# Design review of a minibinder against anti-sigma F factor antagonist

The target is the anti-sigma F factor antagonist from Eubacteriales.

Target sequence: MNLEKKIERLTLFLRLDGELDMHTSDLVRQAIDIEIEKRGIRTVILNLQNVQFIDSSGLGVILGRYKKLLSLGGKLKITNVPPNVYKIMELSGLPKIINFYDDETHAYEEGRRA

Starting binder sequence: MDRVDIIASLLAYFFSSEDDDDDEFYERLFLRLVGGDGGLIERVVRRPLRRLRGSRRRRRRFRRVYRRARRRL

Here is the predicted structure of the unmutated complex.
Amino acid sequence: MNLEKKIERLTLFLRLDGELDMHTSDLVRQAIDIEIEKRGIRTVILNLQNVQFIDSSGLGVILGRYKKLLSLGGKLKITNVPPNVYKIMELSGLPKIINFYDDETHAYEEGRRA
Amino acid sequence: MDRVDIIASLLAYFFSSEDDDDDEFYERLFLRLVGGDGGLIERVVRRPLRRLRGSRRRRRRFRRVYRRARRRL
């Protein structure tokens, strides 16, 4: 699992590359939590373009970070979800809870509305 | 992987991994994940209990949250 971080103002763009499962979910959790703690990040845009596989551990990490951000008055947004990954996320019901966007630009621009 | 397996695994993950007392959030999460599918609810509840068998406290919490969520359906 490789992670790319980009910070724009108080928004973290986190781009994942690989499989999101029990072996990698803690890495994603830590990557988000450190930016919340050290930089006061409250909006996270999670880009899944290069994610090949997700299981229940990956779903749990995403939802757990959603809950953490929500409790701080923040947001978690998901972008660029490949069809095979989206099918699993849809079966779990996650799109009913977390907002999905086609790309990072749409996710970032939507979040700037009052 | 079917919907029952995914939802049950996700719930078991939360009740074994997230250590907080925000039962209200988990009640709402449960309701959103099952969506009013009565057959899904009954099939989902048993699998997380099996995965939480090492902790009586976590099983009691899961049952409490499940009962509260079920009453709202």

All structures and outcomes are computed rather than measured, each effect reflecting how a model judges the predicted interface.

1. The first trial mutates the starting binder's Phe15 to Leu, Glu18 to Leu, Val34 to Ser and Pro48 to Val. Glu18, in a loop, grazes target Gly64 and Arg65, while the others sit in helices without lasting target contact. With these mutations, predicted binding holds about steady. None of the new side chains engages the target, which probably explains the lack of effect. The starting design remains the parent, the best design so far and the base for the next trial.

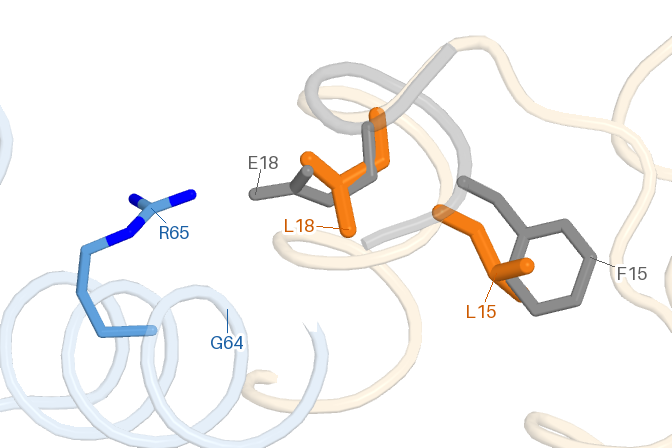
Glu18 to Leu and Phe15 to Leu with target Gly64 and Arg65, showing old side chains in gray, new ones in orange and target residues in blue. Only one of the repeated predictions is pictured each time, with dashes for its possible hydrogen bonds; the text follows the consensus of the predictions, so the two can differ.

2. Ser9, in the binder's first helix, lightly touches target Ser56 and is mutated to Leu. Predicted binding strength seems lower than for the parent. The variant cannot be placed reliably, but a bulky hydrophobic group may be a poor neighbor for the target's small, polar serine.

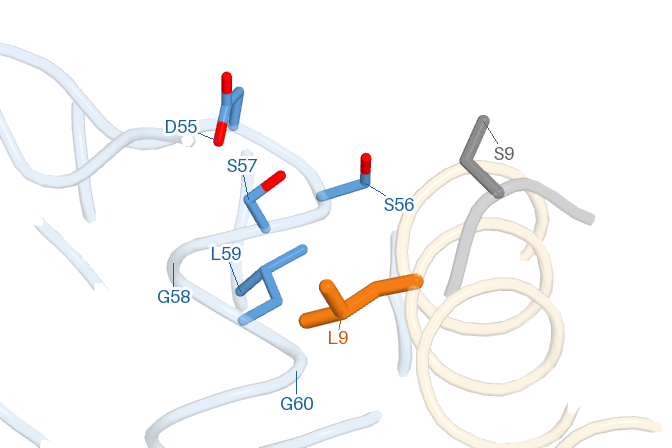
Ser9 to Leu, overlaid on the parent's pose, with target Asp55 through Gly60.

3. This trial changes Ile6 to Trp and Asp22 to His. Ile6 rests against target Leu91 and Ser92, and Asp22, in the loop, forms a salt bridge with target Lys67. The computed strength of binding shrinks, and no dependable arrangement emerges. Crowding by the large indole or loss of the negative charge could be responsible.

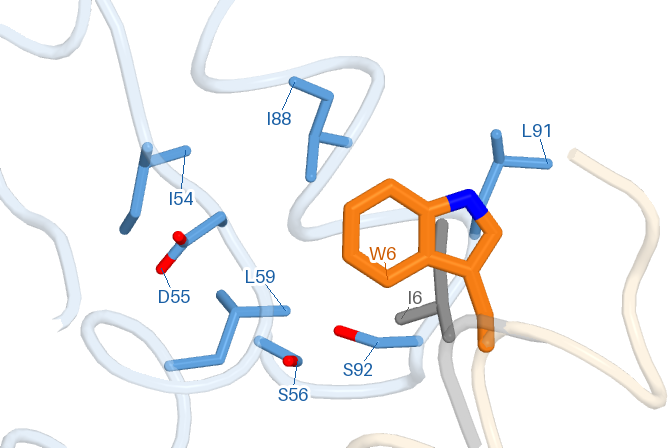
Ile6 to Trp with target residues including Leu59, Ile88, Leu91 and Ser92.

4. Ser9, at the fringe of target Ser56, is now mutated to Asp. Predicted recognition of the target is improved over the parent, and Asp9 is carried forward. It still only grazes that serine, so the contacts do not explain the gain. Together with trial 2, the result suggests that a short polar or acidic side chain suits this position better than a greasy one.

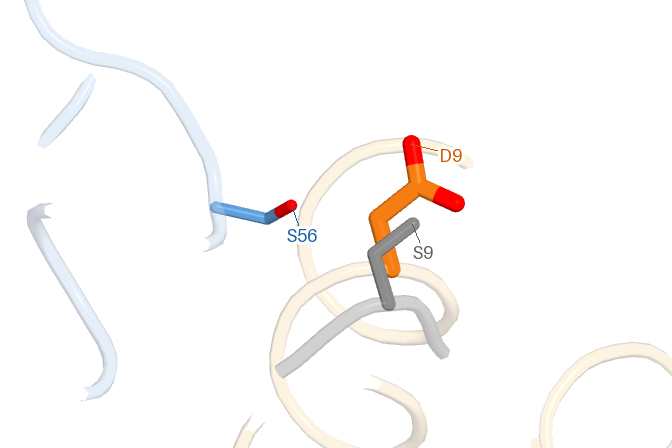
Ser9 to Asp beside target Ser56.

5. The mutations are Leu10 to Gly, Tyr13 to Phe and Leu33 to Tyr. Leu10 lies against target Leu59, Tyr13 covers target Ser57 and Gly60, and Leu33, in the second helix, meets target Gly93. The modelled affinity comes out far behind the parent's, with no reliable placement. Glycine removes a hydrophobic side chain and tends to destabilize helices, making it a plausible cause, though the other mutations may contribute.

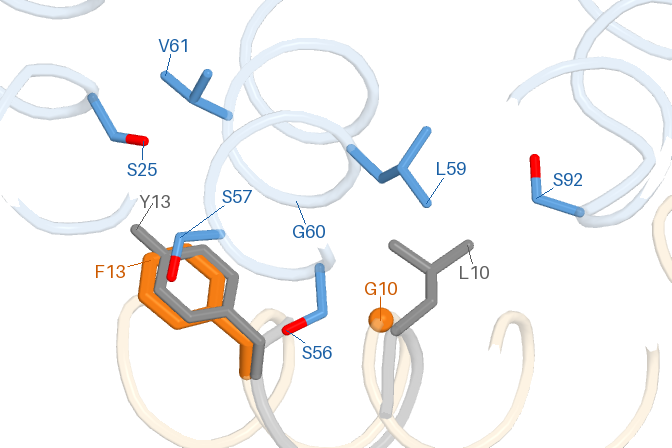
Tyr13 to Phe and Leu10 to Gly with target residues including Ser57, Leu59 and Gly60.

6. This trial takes Leu10 to Ser, Phe14 to Tyr and Asp20 to Met. In the parent, Leu10 touches target Leu59, Phe14 sits on target Leu63 and Gly64, and Asp20 pairs with target Lys67. If we introduce these mutations, the prediction is looser binding. The bound geometry is uncertain, but adding hydroxyls to a nonpolar patch and removing a salt bridge could each be costly.

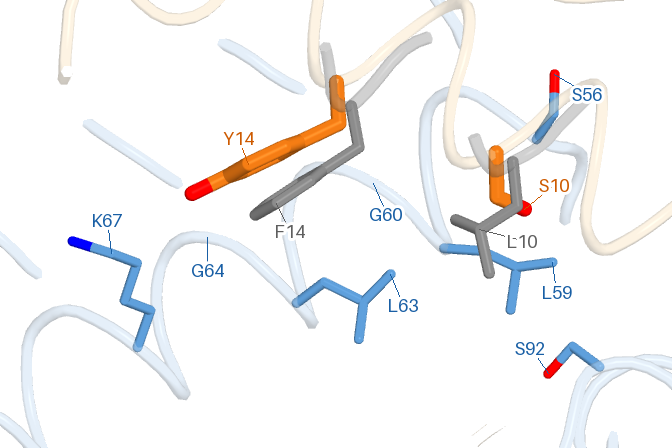
Phe14 to Tyr and Leu10 to Ser with target residues including Leu59, Leu63 and Gly64.

7. Next come Arg3 to Gln, Leu29 to Val and Arg32 to Ala. Arg3 sits near the like charge of target Lys96, and Leu29 touches target Leu63. Arg32 hydrogen-bonds to the backbone of target Lys96 and leans on target Ile97. Expected binding strength seems higher than for the parent, and all three mutations are kept. Gln3 contacts target Leu91 and hydrogen-bonds to its backbone, Val29 reaches target Leu63 and Ile97, and Ala32 still meets that isoleucine. Binder Phe25 also picks up target Leu70. Reduced charge repulsion and a closer fit of the second helix are likely reasons, although no mutation can be credited alone.

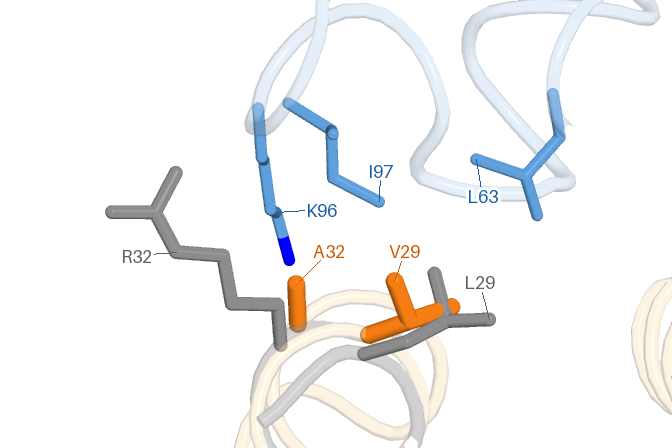
Arg32 to Ala and Leu29 to Val with target Leu63, Lys96 and Ile97.

8. The trial changes Met1 to Tyr, Gln3 to Val and Asp20 to Glu. Met1 touches target Ile88, Gln3 bonds to the backbone of target Leu91, and Asp20 pairs with target Lys67. Predicted binding strength shrinks sharply, leaving no trustworthy model of the complex. Valine cannot make a side-chain hydrogen bond, and tyrosine may fit poorly at the terminus, but the cause is unresolved.

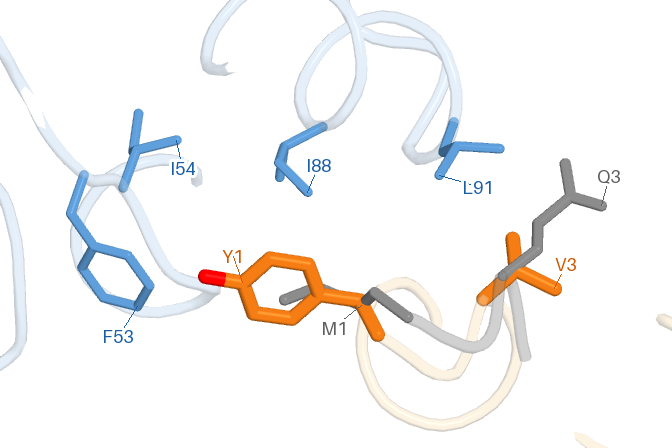
Met1 to Tyr and Gln3 to Val with target Phe53, Ile54, Ile88 and Leu91.

9. Here the mutations are Glu18 to Val and Ala32 to Leu. Glu18 skims target Gly64 and Arg65, and Ala32 abuts target Ile97. Modelled recognition is poorer than in the parent. Val18 makes no persistent contact, while Leu32 keeps the same partner as alanine. Since losing Glu18 is tolerated in trial 1, extra bulk at position 32 is the likelier cause.

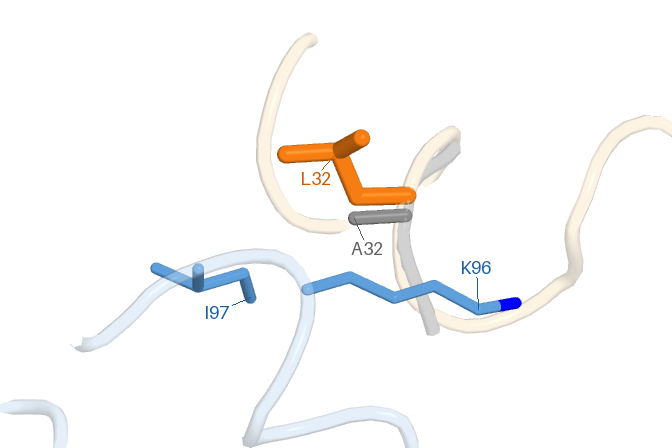
Ala32 to Leu with target Lys96 and Ile97.

10. This trial combines Asp5 to Ser, Glu18 to Trp, Tyr26 to Gln and Leu33 to Tyr. Asp5 has no stable target partner, and Glu18 only brushes the surface. Tyr26 lies along target Lys67, and Leu33 against target Gly93 and Ile97. Computed affinity comes out far behind the parent's, and the binder's position is uncertain. Tyr33 also appears in trial 5, hinting that a large ring fits badly there, though neither trial isolates it.

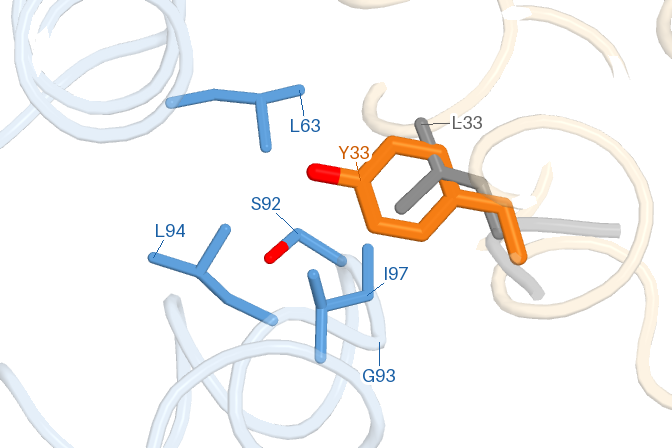
Leu33 to Tyr with target Leu63, Ser92, Gly93, Leu94 and Ile97.

11. Val34, in the second helix and without lasting target contact, is mutated to Thr. If we introduce this mutation, we see tighter predicted binding, and Thr34 joins the parent. Threonine is similar in shape and more polar, but it does not engage the target either, and binder Asp22 loses its salt bridge with target Lys67. The contacts leave this gain unexplained.

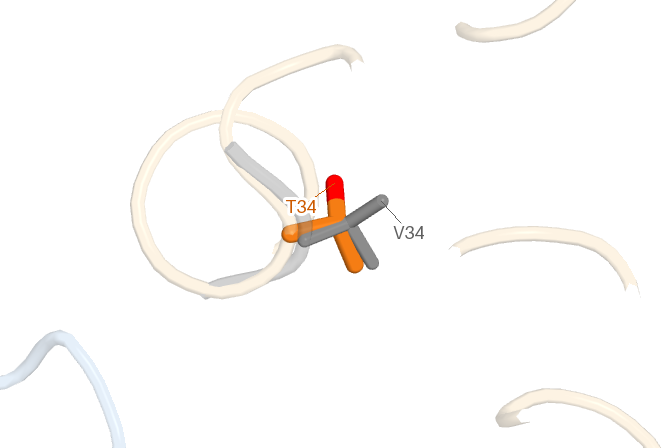
Val34 to Thr, with no target residue near enough to draw.

12. The mutations are Tyr13 to His, Phe14 to Ile, Tyr26 to Ser and Leu33 to Ser. Tyr13 covers target Ser57 and Gly60, and Phe14 spans target Leu63, Gly64 and Lys67. Tyr26 flanks the same lysine, and Leu33 meets target Gly93 and Ile97. Predicted binding strength seems far lower than for the parent. His13 retains target Ser57, but Ile14 and Ser33 hardly reach the surface and Ser26 loses touch. Binder Ile7 and Phe25 also come away from target Ser92 and Leu70, respectively. The smaller side chains probably give up more nonpolar packing than new contacts elsewhere can replace.

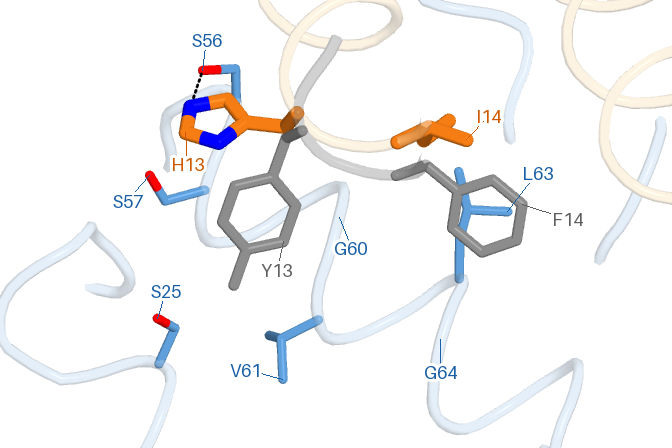
Tyr13 to His and Phe14 to Ile with target residues including Ser57, Gly60, Leu63 and Gly64.

13. This trial changes Gln3 to Asp, Ile6 to Thr, Ile7 to Arg and Asp22 to Gln. The first three together cover target Leu91 and Ser92, Ile6 also has a backbone hydrogen bond to target Ser56, and Asp22 just reaches target Lys67. The expected strength of binding shrinks greatly. No reliable complex is available to inspect, but putting charged and polar groups into a largely hydrophobic contact is a likely penalty.

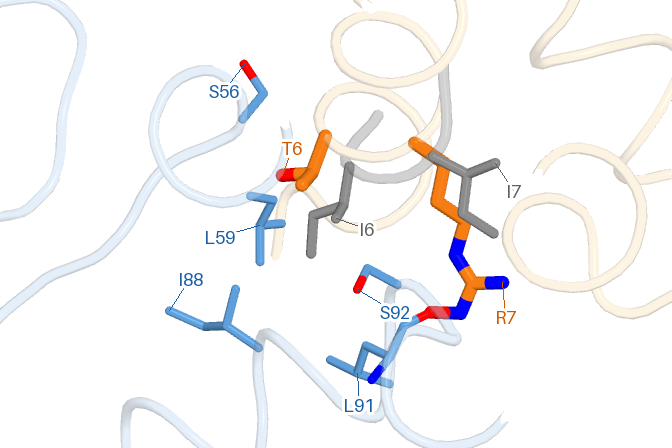
Ile6 to Thr and Ile7 to Arg with target Ser56, Leu59, Ile88, Leu91 and Ser92.

14. Tyr26 to Phe and Ala32 to His alter second-helix residues that rest on target Lys67 and Ile97, respectively. Predicted recognition is much poorer than in the parent. Both contacts survive, and His32 adds target Lys96. Binder Tyr13 gains a hydrogen bond to target Arg29, while binder Ile6 loses its bond to target Ser56. These shifts do not readily explain so large a drop. Histidine may displace the binder, or the hydroxyl of Tyr26 may matter.

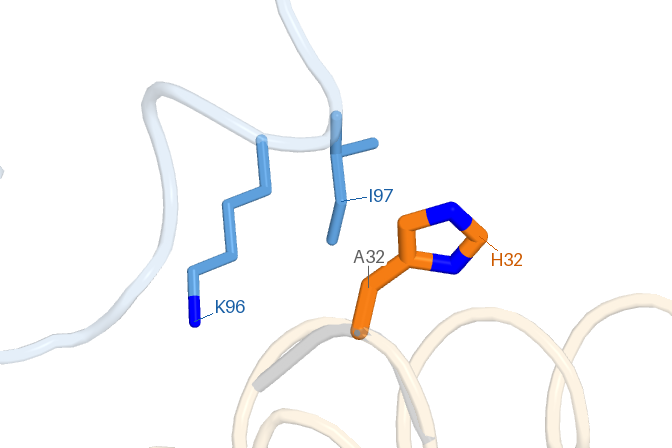
Ala32 to His with target Lys96 and Ile97.

15. The trial pairs Phe14 to Met with Ala32 to Val. Phe14 lies across target Leu63, Gly64 and Lys67, and Ala32 against target Ile97. Modelled affinity comes out behind the parent's. Met14 touches target Gly60 and Leu63, Val32 touches target Lys96 and Ile97, and binder Asp22 regains its salt bridge. Losing the flat aromatic ring may hurt, and the result also fits a preference for a small residue at position 32.

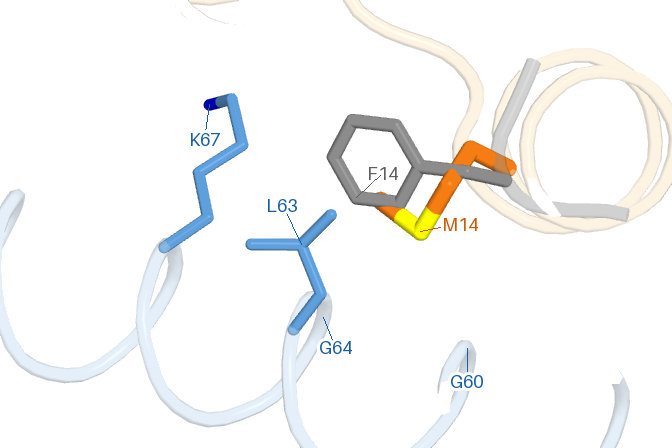
Phe14 to Met with target Gly60, Leu63, Gly64 and Lys67.

16. Ile6 to Val and Tyr13 to Thr both fall in the first helix. Ile6 contacts target Leu91, Ser92 and Ser56, and Tyr13 lies over target Ser57 and Gly60. With this pair, the prediction is tighter binding, and both are carried forward. Val6 keeps the packing but not the backbone hydrogen bond to target Ser56, which now bonds with Thr13. Binder Leu33 gains target Leu94, while binder Gln3 releases target Leu91. Shorter side chains may let the helix settle with a well-placed hydroxyl, though their separate effects are unknown.

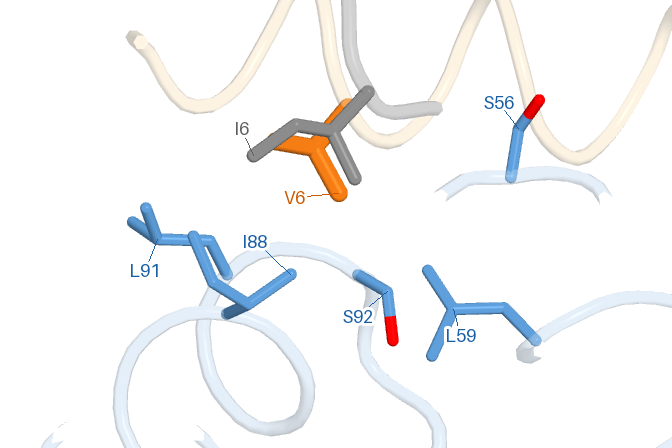
Ile6 to Val with target Ser56, Leu59, Ile88, Leu91 and Ser92.

17. Ile41, in the third helix with no regular target contact, is mutated to Val. Computed binding strength seems about level with the parent, which is retained. Val41 also stays off the target, so removing one carbon here probably matters little.

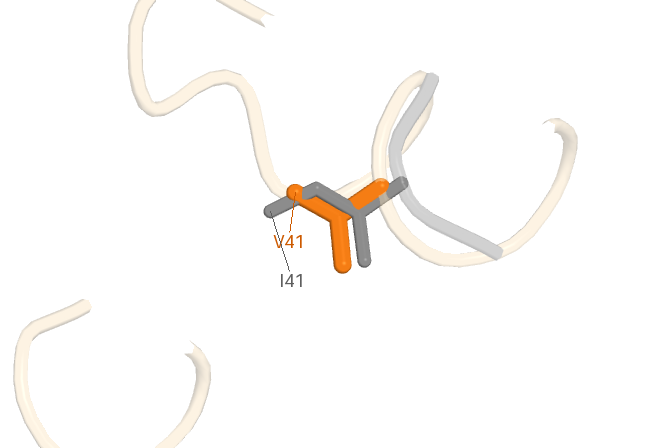
Ile41 to Val, with no target residue in drawing range.

18. This trial combines Ser17 to Gln, Asp20 to Glu, Leu33 to Ile and Ile41 to Val. Ser17 and Ile41 lack steady target partners, Asp20 pairs with target Lys67, and Leu33 touches target Gly93, Leu94 and Ile97. Predicted affinity comes out ahead of the parent's, and all four are kept. Glu20 preserves the salt bridge, and binder Asp22 again pairs with the same lysine. Ile33 retains target Gly93 and Ile97, while Gln17 and Val41 remain unengaged. A better arrangement of acids around the lysine is a plausible reason, but no mutation is isolated as the cause.

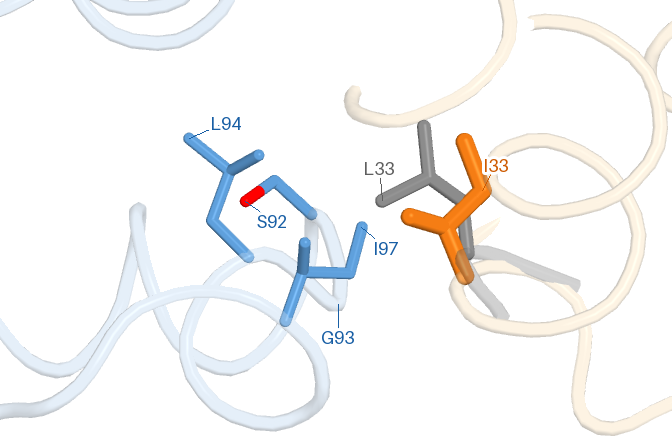
Leu33 to Ile with target Ser92, Gly93, Leu94 and Ile97.

The design from trial 18 is the best overall, with a confidently modelled interface and far better predicted binding than the start. It carries Gln3, Val6, Asp9, Thr13, Gln17, Glu20, Val29, Ala32, Ile33, Thr34 and Val41.

Final binder sequence: MDQVDVIADLLATFFSQEDEDDDEFYERVFLAITGGDGGLVERVVRRPLRRLRGSRRRRRRFRRVYRRARRRL

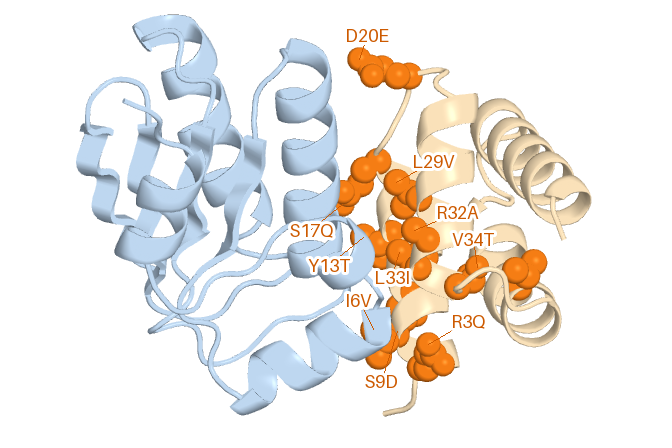
The final complex, with the target in pale blue, the binder in pale orange and side chains that differ from the start as orange spheres.

Against this target, the predictions favor a hydrophobic face on two helices, with an acidic loop between them. On the first helix, that means aliphatic residues at 6 and 7 against target Leu91 and Ser92, leucine at 10 against target Leu59 and Leu94, and phenylalanine at 14 over target Leu63. Polar residues suit the edges: neutral Gln3 by target Leu91, and Asp9 and Thr13 by target Ser56.

Target Lys67 is best served in these models by acids at binder positions 20 and 22, which meet its charge, and aromatic rings at 25 and 26, which lie alongside it. Around target Ile97, the preference is for compact nonpolar residues, namely Val29, Ala32 and Ile33.

The predictions disfavor leucine at binder position 9, as well as variants that enlarge Ala32, put large rings at 6 or 33, or replace the central hydrophobic residues with polar ones or glycine. Only positions 9, 34 and 41 are tested alone, so the other preferences are inferred from combined mutations and modelled contacts.